User: The target is ATP synthase subunit delta from Chlorobium chlorochromatii, and the binder is a 69-residue minibinder.
Target sequence: MSVVIASRRYANALLSVVEESNTIDKTLDEMNAISEVLHHSRDLVHALKSPLISYDKKIHIVEEVFKGRVSETVMFFLKLVGKKNRLGHLPHIVDEFKNLLDEDRGIINVDITSAVELSDEQANELVATIANMSGKQVRATLTVNEELIAGAAVKIADTIIDGTVRHQLSKLRSSLVAA
Starting binder sequence: SRELRMKREKLYHMKFEIAEAEGPLTEDEKATLVSVQRFLENNPNASLAELERMRRRLAKVEEARAARQ

Here is the predicted structure of the unmutated complex.
Amino acid sequence: MSVVIASRRYANALLSVVEESNTIDKTLDEMNAISEVLHHSRDLVHALKSPLISYDKKIHIVEEVFKGRVSETVMFFLKLVGKKNRLGHLPHIVDEFKNLLDEDRGIINVDITSAVELSDEQANELVATIANMSGKQVRATLTVNEELIAGAAVKIADTIIDGTVRHQLSKLRSSLVAA
Amino acid sequence: SRELRMKREKLYHMKFEIAEAEGPLTEDEKATLVSVQRFLENNPNASLAELERMRRRLAKVEEARAARQ
């Protein structure tokens, strides 16, 4: 609870500061670059989470890793997070920033899991139906999981679809299975 | 200079502390944060006097928020 709340508050603070500047897209690019570095360096993530490393040293690590790769705004944001001893949450903070920006732009992220690979036509139809039902732009990630239970050929999950939309998706899911 | 960098760092620190804090910002307070951010972006060579003026604007926001709590 506190990790999620704190991460969203830091992300929202950054977004609110850059939202009316010309740097929103540049900041998103920098958040993506930070995410890539964290994804490919388990040692960095471990160091940032370690209780054995002082917050001052964590700040120094971040400065050295990201110097010249991020704007002054993002660098000082990272230093603020470090002074609060929250750099261990940095992956979550980056994810929350991207989520908040998607929300502002009317984008929903939808994970579609199917027992078998969907054809391009099937996938496009499903995405279009979700977009029409939600009134939002859809960014879909398709995954095949052959271990899905028989009769549940397609599983759809997202973070912001409400129960009304879920009911409409259930009807669509049943139509796809019957084919 | 070092002194200029420290002043800029202080402004970023104050701004993010205000933006992260609990409780809603008023529209005037939001406008101040945005104005200071735009100033920092557009004035990399701002004088100490200009930076101090920005600091005082942020300090007024801090004072107003403390008075409401």
All structures and effects discussed here are computed by a structure prediction model, and none has been confirmed by experiment. The starting binder is the first incumbent. True or false: the R8N, A19W, E22Y variant binds the target less tightly than it does.

Reply: True; it is predicted to bind far less tightly. In the incumbent, R8 and A19 lie on the binder's first helix and E22 in the loop after it. R8 forms a salt bridge with target E72, A19 rests against target A13, and E22 pairs with target R9. The model finds no reliable placement for the variant, so its new contacts can't be read. Two charge pairs are given up and a bulky tryptophan replaces a small alanine, which may explain the loss, but the three substitutions can't be separated.

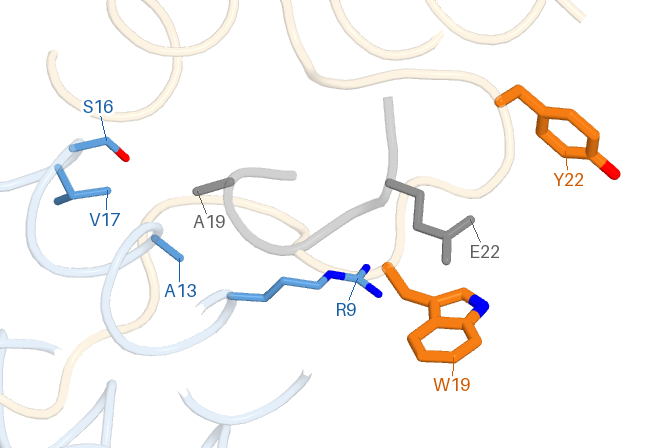
A19W and E22Y near target residues R9, A13, S16 and V17, with the old side chains gray, the new ones orange and the target blue; the variant is laid onto the earlier pose. These views use one predicted model apiece and draw its polar contacts as dashes; the discussion ignores those that don't recur across predictions.

User: Statement: M54Q, on the third helix, would impair recognition of the target. True?

Reply: Not true; recognition is predicted to stay steady, and the incumbent stays in place. M54 has no lasting contact with the target, and neither does Q54. Swapping a greasy side chain for a polar one probably matters little here because the position lies away from the interface.

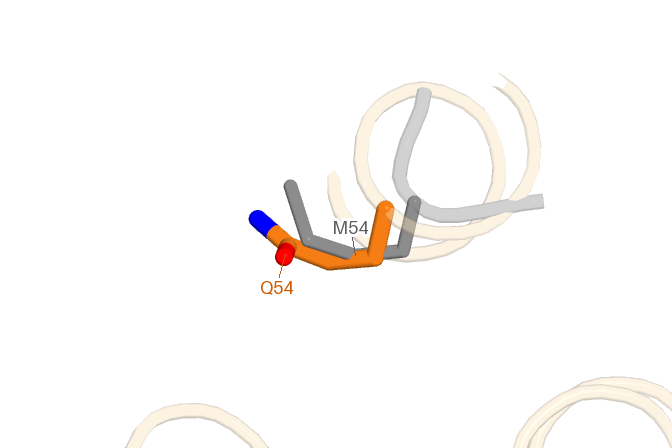
M54Q on the binder's third helix, with no target residue close enough to be drawn.

User: Does combining E17I with A21L bring about stronger binding than the incumbent's?

Reply: No, binding is predicted to weaken greatly. E17, on the first helix, lies against target L80 and makes a salt bridge with target K84. A21, in the loop that follows, only grazes target R9. The variant has no trustworthy pose. Isoleucine can't pair with a lysine, so the lost charge is a plausible cause, though A21L may share the blame.

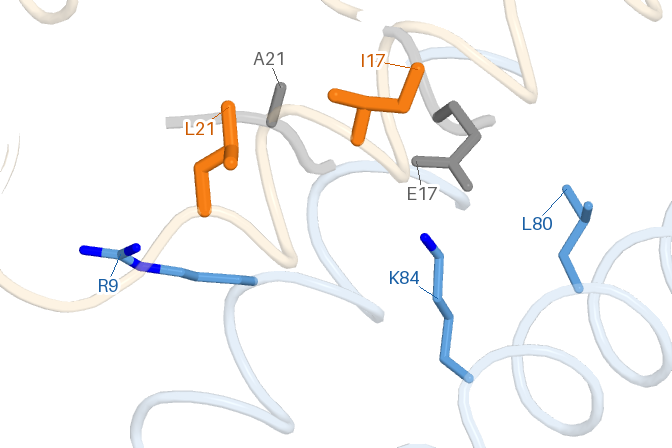
E17I and A21L near target residues R9, L80 and K84.

User: My supervisor wants this checked: is the E9V, F16Y, E22D version a better binder than the incumbent?

Reply: No, it's predicted to be a much poorer one. On the first helix, E9 makes salt bridges with target K79 and K83 and lies against F76, while F16 is buried among target L14, V17, F76, F77 and L80. E22, in the loop, pairs with target R9. The model can't place this variant confidently either. Valine removes the charge that faces two lysines, a likely contributor, but the trio doesn't show how much each substitution costs.

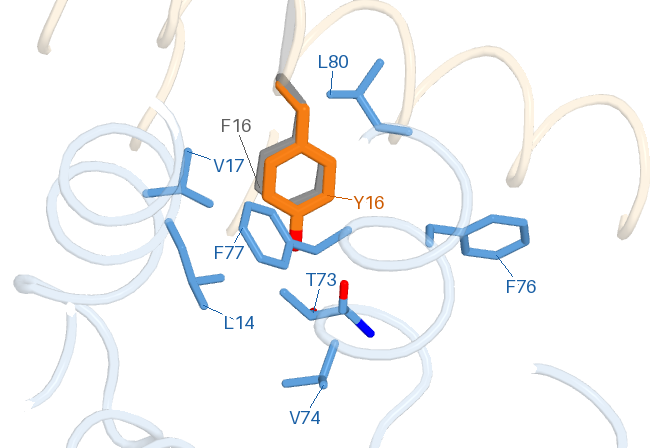
F16Y near target residues L14, V17, T73, V74, F76, F77 and L80, with the variant laid onto the earlier pose.

User: Does pairing K15A with R57A improve binding, or is it a liability?

Reply: It improves predicted binding, so this variant becomes the incumbent. K15, on the first helix, lies along target V17, whereas A15 just grazes it. R57, on the third helix, has no steady contact before or after. The gains appear on the second helix: Q37 now also rests on target T73, and E41 hydrogen-bonds to T73's side chain and backbone. Perhaps a long, charged lysine is a poor neighbor for a valine, but the pair leaves the credit unassigned.

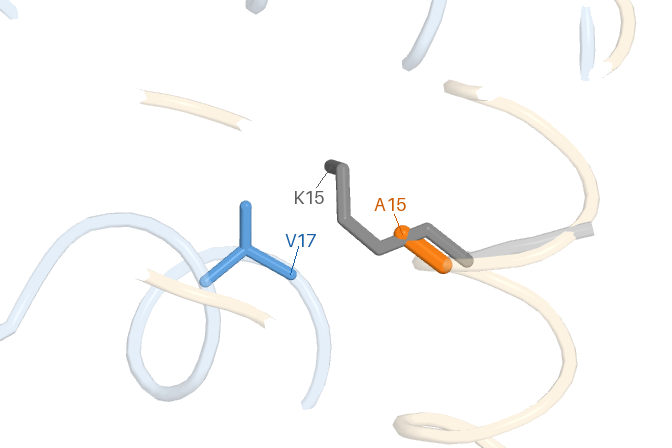
K15A beside target residue V17.

User: With K15A and R57A carried forward, true or false: the Q37N variant binds the target less tightly than the incumbent does.

Reply: False; it is predicted to bind more tightly, and Q37N is carried forward too. N37, on the second helix, keeps everything Q37 had: packing against target V17 and T73, and a hydrogen bond to T73. The only listed change elsewhere is a loss, the salt bridge between binder E9 and target K79. The contacts therefore don't explain the gain.

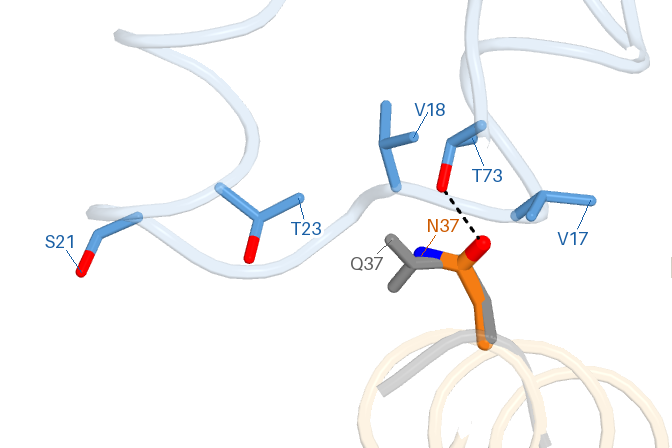
Q37N near target residues V17, V18, S21, T23 and T73.

User: Statement: adding Y12L, K30M and R38E to the new incumbent would impair recognition of the target. True?

Reply: True, recognition is predicted to be badly impaired. Y12, on the first helix, hydrogen-bonds to target E72 and packs against E72, T73 and F76. On the second helix, K30 lies close to target S16 and E19, and R38 makes a salt bridge with target E20. No dependable pose emerges for the variant. R38E would set a negative charge against a negative residue, a probable source of repulsion, but Y12L and K30M could also be responsible.

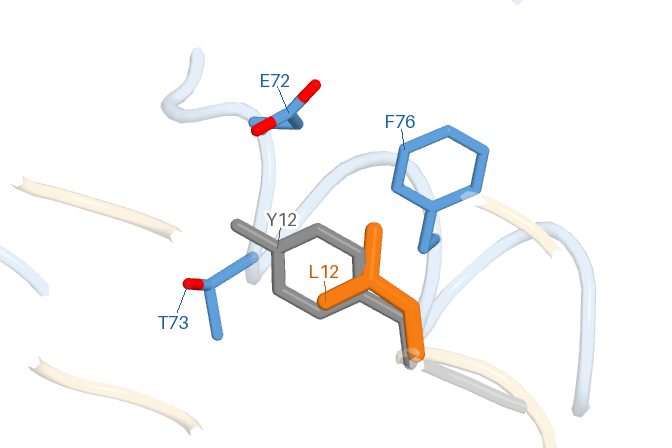
Y12L near target residues E72, T73 and F76, with the variant laid onto the earlier pose.

User: Does L33K bring about stronger binding than the incumbent's?

Reply: No, much weaker binding is predicted. L33, on the second helix, sits lightly against target S16 and V17. K33 gains a hydrogen bond to S16, but the whole pose shifts, and three first-helix contacts disappear: E9's salt bridge with target K83, and E17's packing on L80 and salt bridge with K84. A charged side chain is probably a poor match for the area around V17, and one new hydrogen bond doesn't make up for the shift.

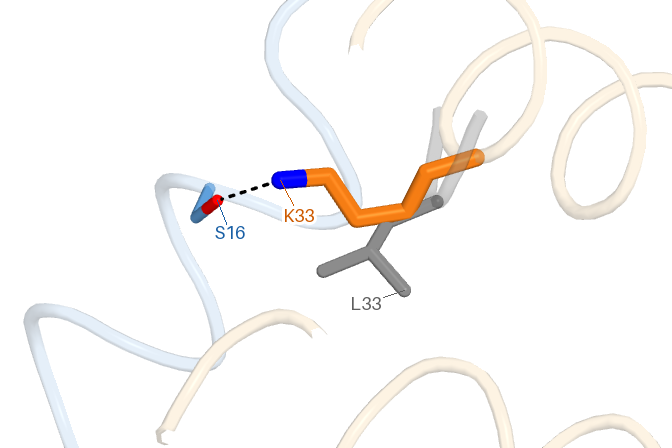
L33K beside target residue S16.

User: Something else to check for my supervisor: is the Y12I version a better binder than the incumbent?

Reply: No, it's predicted to be a far poorer binder. This substitution stands alone, so the loss belongs to position 12. Y12 offers an aromatic ring against target T73 and F76 and a hydrogen bond to E72. Isoleucine has neither the ring nor the hydroxyl, which probably accounts for the damage, although the variant's pose is too uncertain to show what replaces those contacts.

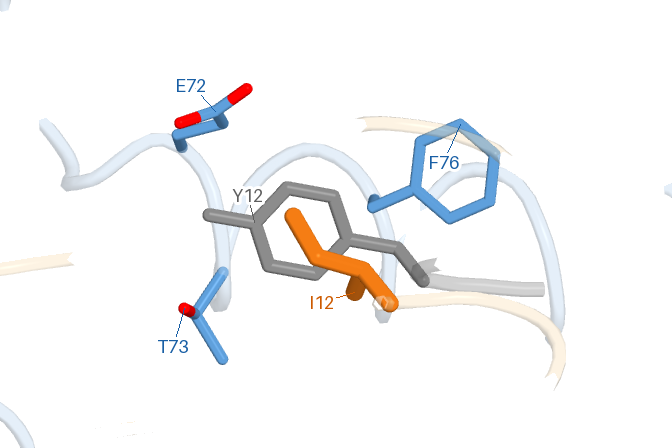
Y12I near target residues E72, T73 and F76.

User: Does E9D improve binding, or is it a liability? The charge is kept.

Reply: It's a predicted liability, though a less severe one than Y12I. D9 still packs against target F76 but loses the salt bridge with K83. Aspartate is one carbon shorter than glutamate, so it may not reach the lysine. Neighboring contacts rearrange as well: binder E20 trades target R9 for K84, binder E17 leaves L80, and binder R38 no longer packs on target E20.

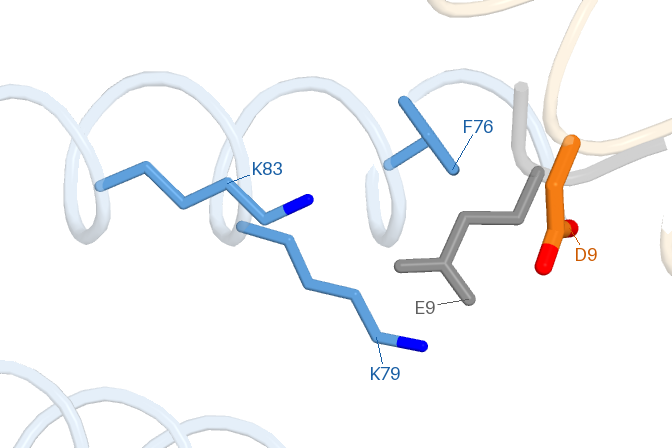
E9D near target residues F76, K79 and K83.

User: So the incumbent still carries K15A, R57A and Q37N. True or false: adding R5Y, E20L and E41K makes it bind less tightly.

Reply: False; tighter binding is predicted, and all three substitutions are carried forward. On the first helix, R5 had no steady contact, while Y5 packs against target F76 and hydrogen-bonds to K79. L20 gives up E20's salt bridge with target R9, but its backbone hydrogen bond to R9 remains and its side chain packs on Y10 and A13. On the second helix, K41 exchanges E41's hydrogen bonds to T73 for one to T23. Added aromatic and greasy contact may drive the gain, but no variant isolates any of the three.

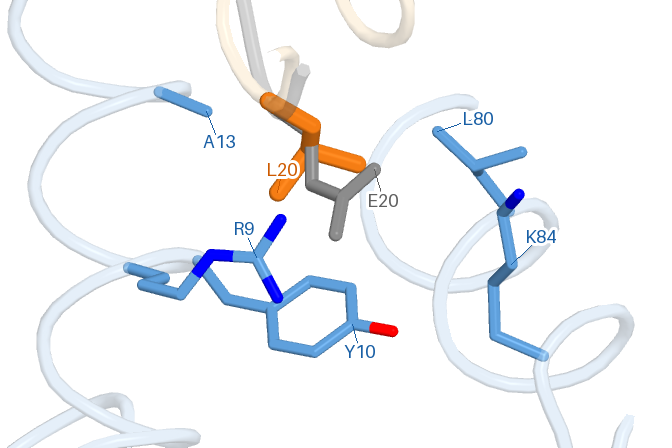
E20L near target residues R9, Y10, A13, L80 and K84.

User: Statement: L33I would impair recognition of the target. True?

Reply: Not true; recognition is predicted to hold steady, so the incumbent stays. L33 now packs on target V17, and I33 does the same. The two side chains are equally greasy and the same size, which fits the even result and contrasts with the charged L33K.

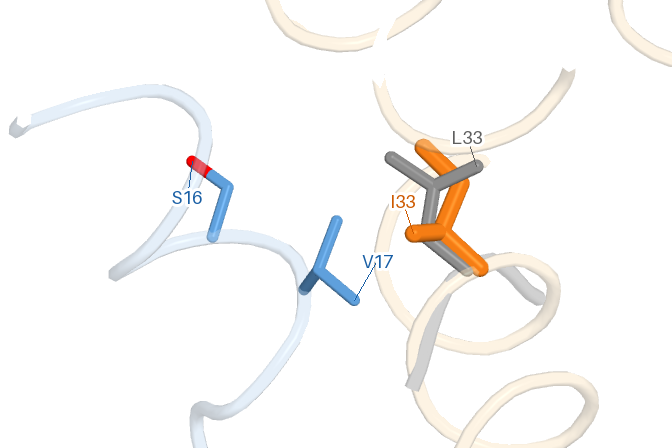
L33I near target residues S16 and V17.

User: F16Y appeared earlier in a trio. Does it bring about stronger binding on its own?

Reply: No; predicted binding matches the incumbent's. Y16 keeps F16's packing against target L14, V17, F77 and L80, and its side chain adds a hydrogen bond to the backbone of T73. That bond brings no predicted benefit, perhaps because burying a polar hydroxyl has its own cost. The result also suggests that F16Y wasn't the main fault in the trio, though the rest of the binder has changed since then.

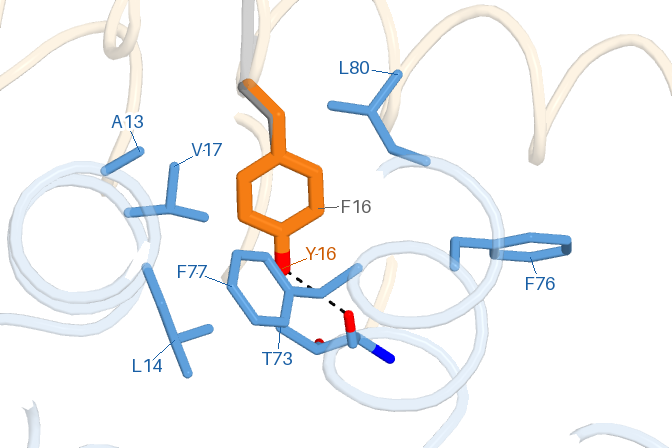
F16Y near target residues A13, L14, V17, T73, F76, F77 and L80.

User: Also for my supervisor: is the version with H13S, A15M and K30R a better binder than the incumbent?

Reply: No, they're predicted to be on par. H13, on the first helix, hydrogen-bonds to the backbone of target F76 and packs on F76, L80 and K83; S13 only brushes L80. M15 packs on V17, which A15 hardly meets, and R30 keeps K30's salt bridge with target E19. Binder V34 gains contact with E19 while L33 loses V17. Gains and losses may cancel, but the trio can't prove it.

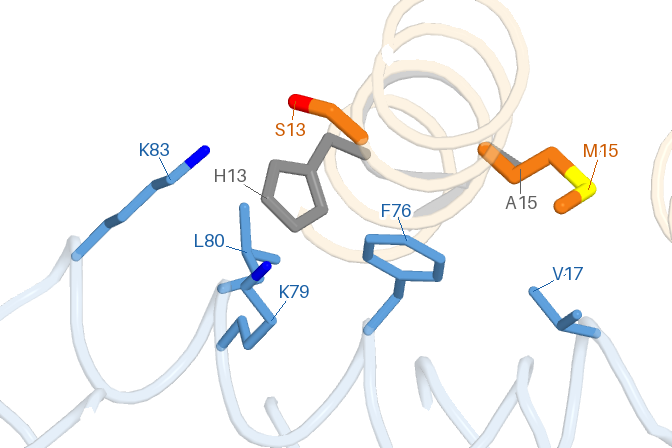
H13S and A15M near target residues V17, F76, K79, L80 and K83.

User: Does H13S alone improve binding, or is it a liability?

Reply: Neither; it's predicted to be neutral. The histidine's contacts with F76, L80 and K83 nearly all vanish, as before, yet the prediction doesn't move. The contacts alone don't explain why losing them costs nothing.

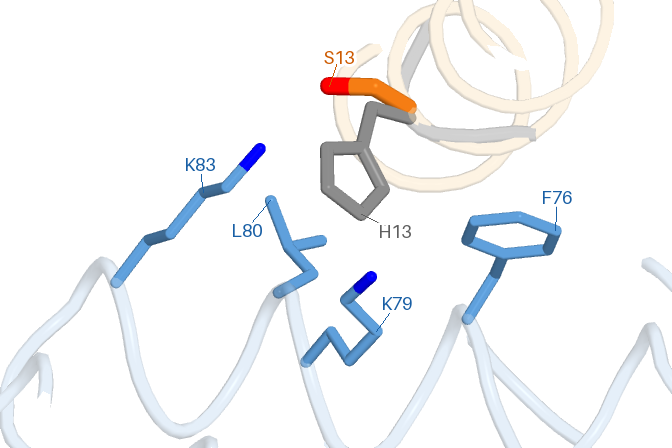
H13S near target residues F76, K79, L80 and K83.

User: True or false: the F16W, L25F, V34I variant binds the target less tightly than the incumbent does.

Reply: True; it is predicted to bind far less tightly. F16 fills the greasy pocket formed by target L14, V17, F77 and L80, L25 in the loop touches S16 lightly, and V34 on the second helix packs on target E20. The model reaches no confident pose. All three substitutions enlarge a side chain, so crowding is a reasonable guess, but which one matters most is unresolved.

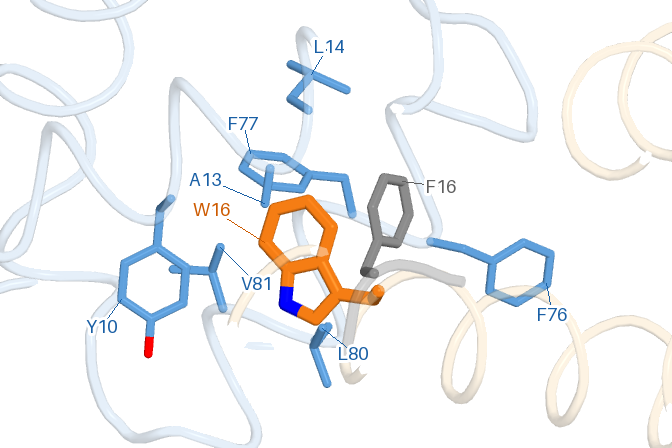
F16W near target residues Y10, A13, L14, F76, F77, L80 and V81, with the variant laid onto the earlier pose.

User: Which design is the overall best, then?

Reply: The incumbent that carries R5Y, K15A, E20L, Q37N, E41K and R57A. It is predicted to bind far better than the starting binder, with a confidently modelled interface.
Final binder sequence: SRELYMKREKLYHMAFEIALAEGPLTEDEKATLVSVNRFLKNNPNASLAELERMRRALAKVEEARAARQ

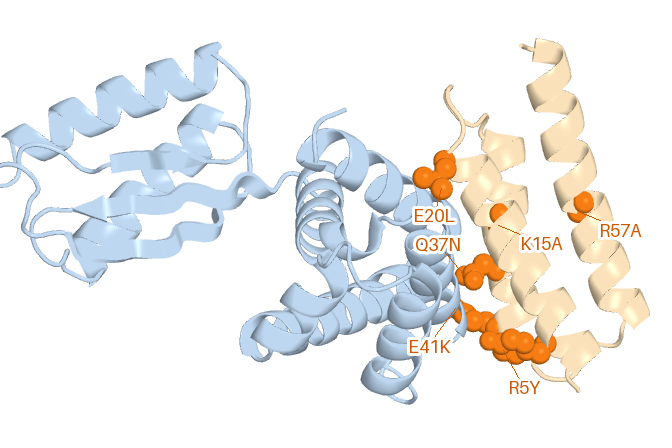
The whole final complex, with the target pale blue, the binder pale orange and the side chains that differ from the start shown as orange spheres.

User: What does this target want from a binder?

Reply: The predictions favor a first helix that combines greasy and charged contacts. Position 12 has the clearest demand: a tyrosine against target E72, T73 and F76, since isoleucine alone is very costly. Position 9 favors a full-length glutamate facing K79 and K83. Position 16 accepts phenylalanine or tyrosine among L14, V17, F77 and L80; tryptophan failed, but only in company. Position 33, on the second helix, wants a greasy leucine or isoleucine near V17, not a lysine.

Other lessons are more tentative because the substitutions came in groups. Y5, L20 and K41 look favorable together, as does A15 with A57, while N37 is favored on its own evidence. Keeping R8 opposite E72, E17 opposite K84, and positive residues at 30 and 38 near target E19 and E20 seems prudent. Position 13 is freer, as serine does as well as histidine. What to avoid, on these predictions, is removing or reversing charges that are already paired, putting a charge beside V17, and enlarging several well-packed side chains at once.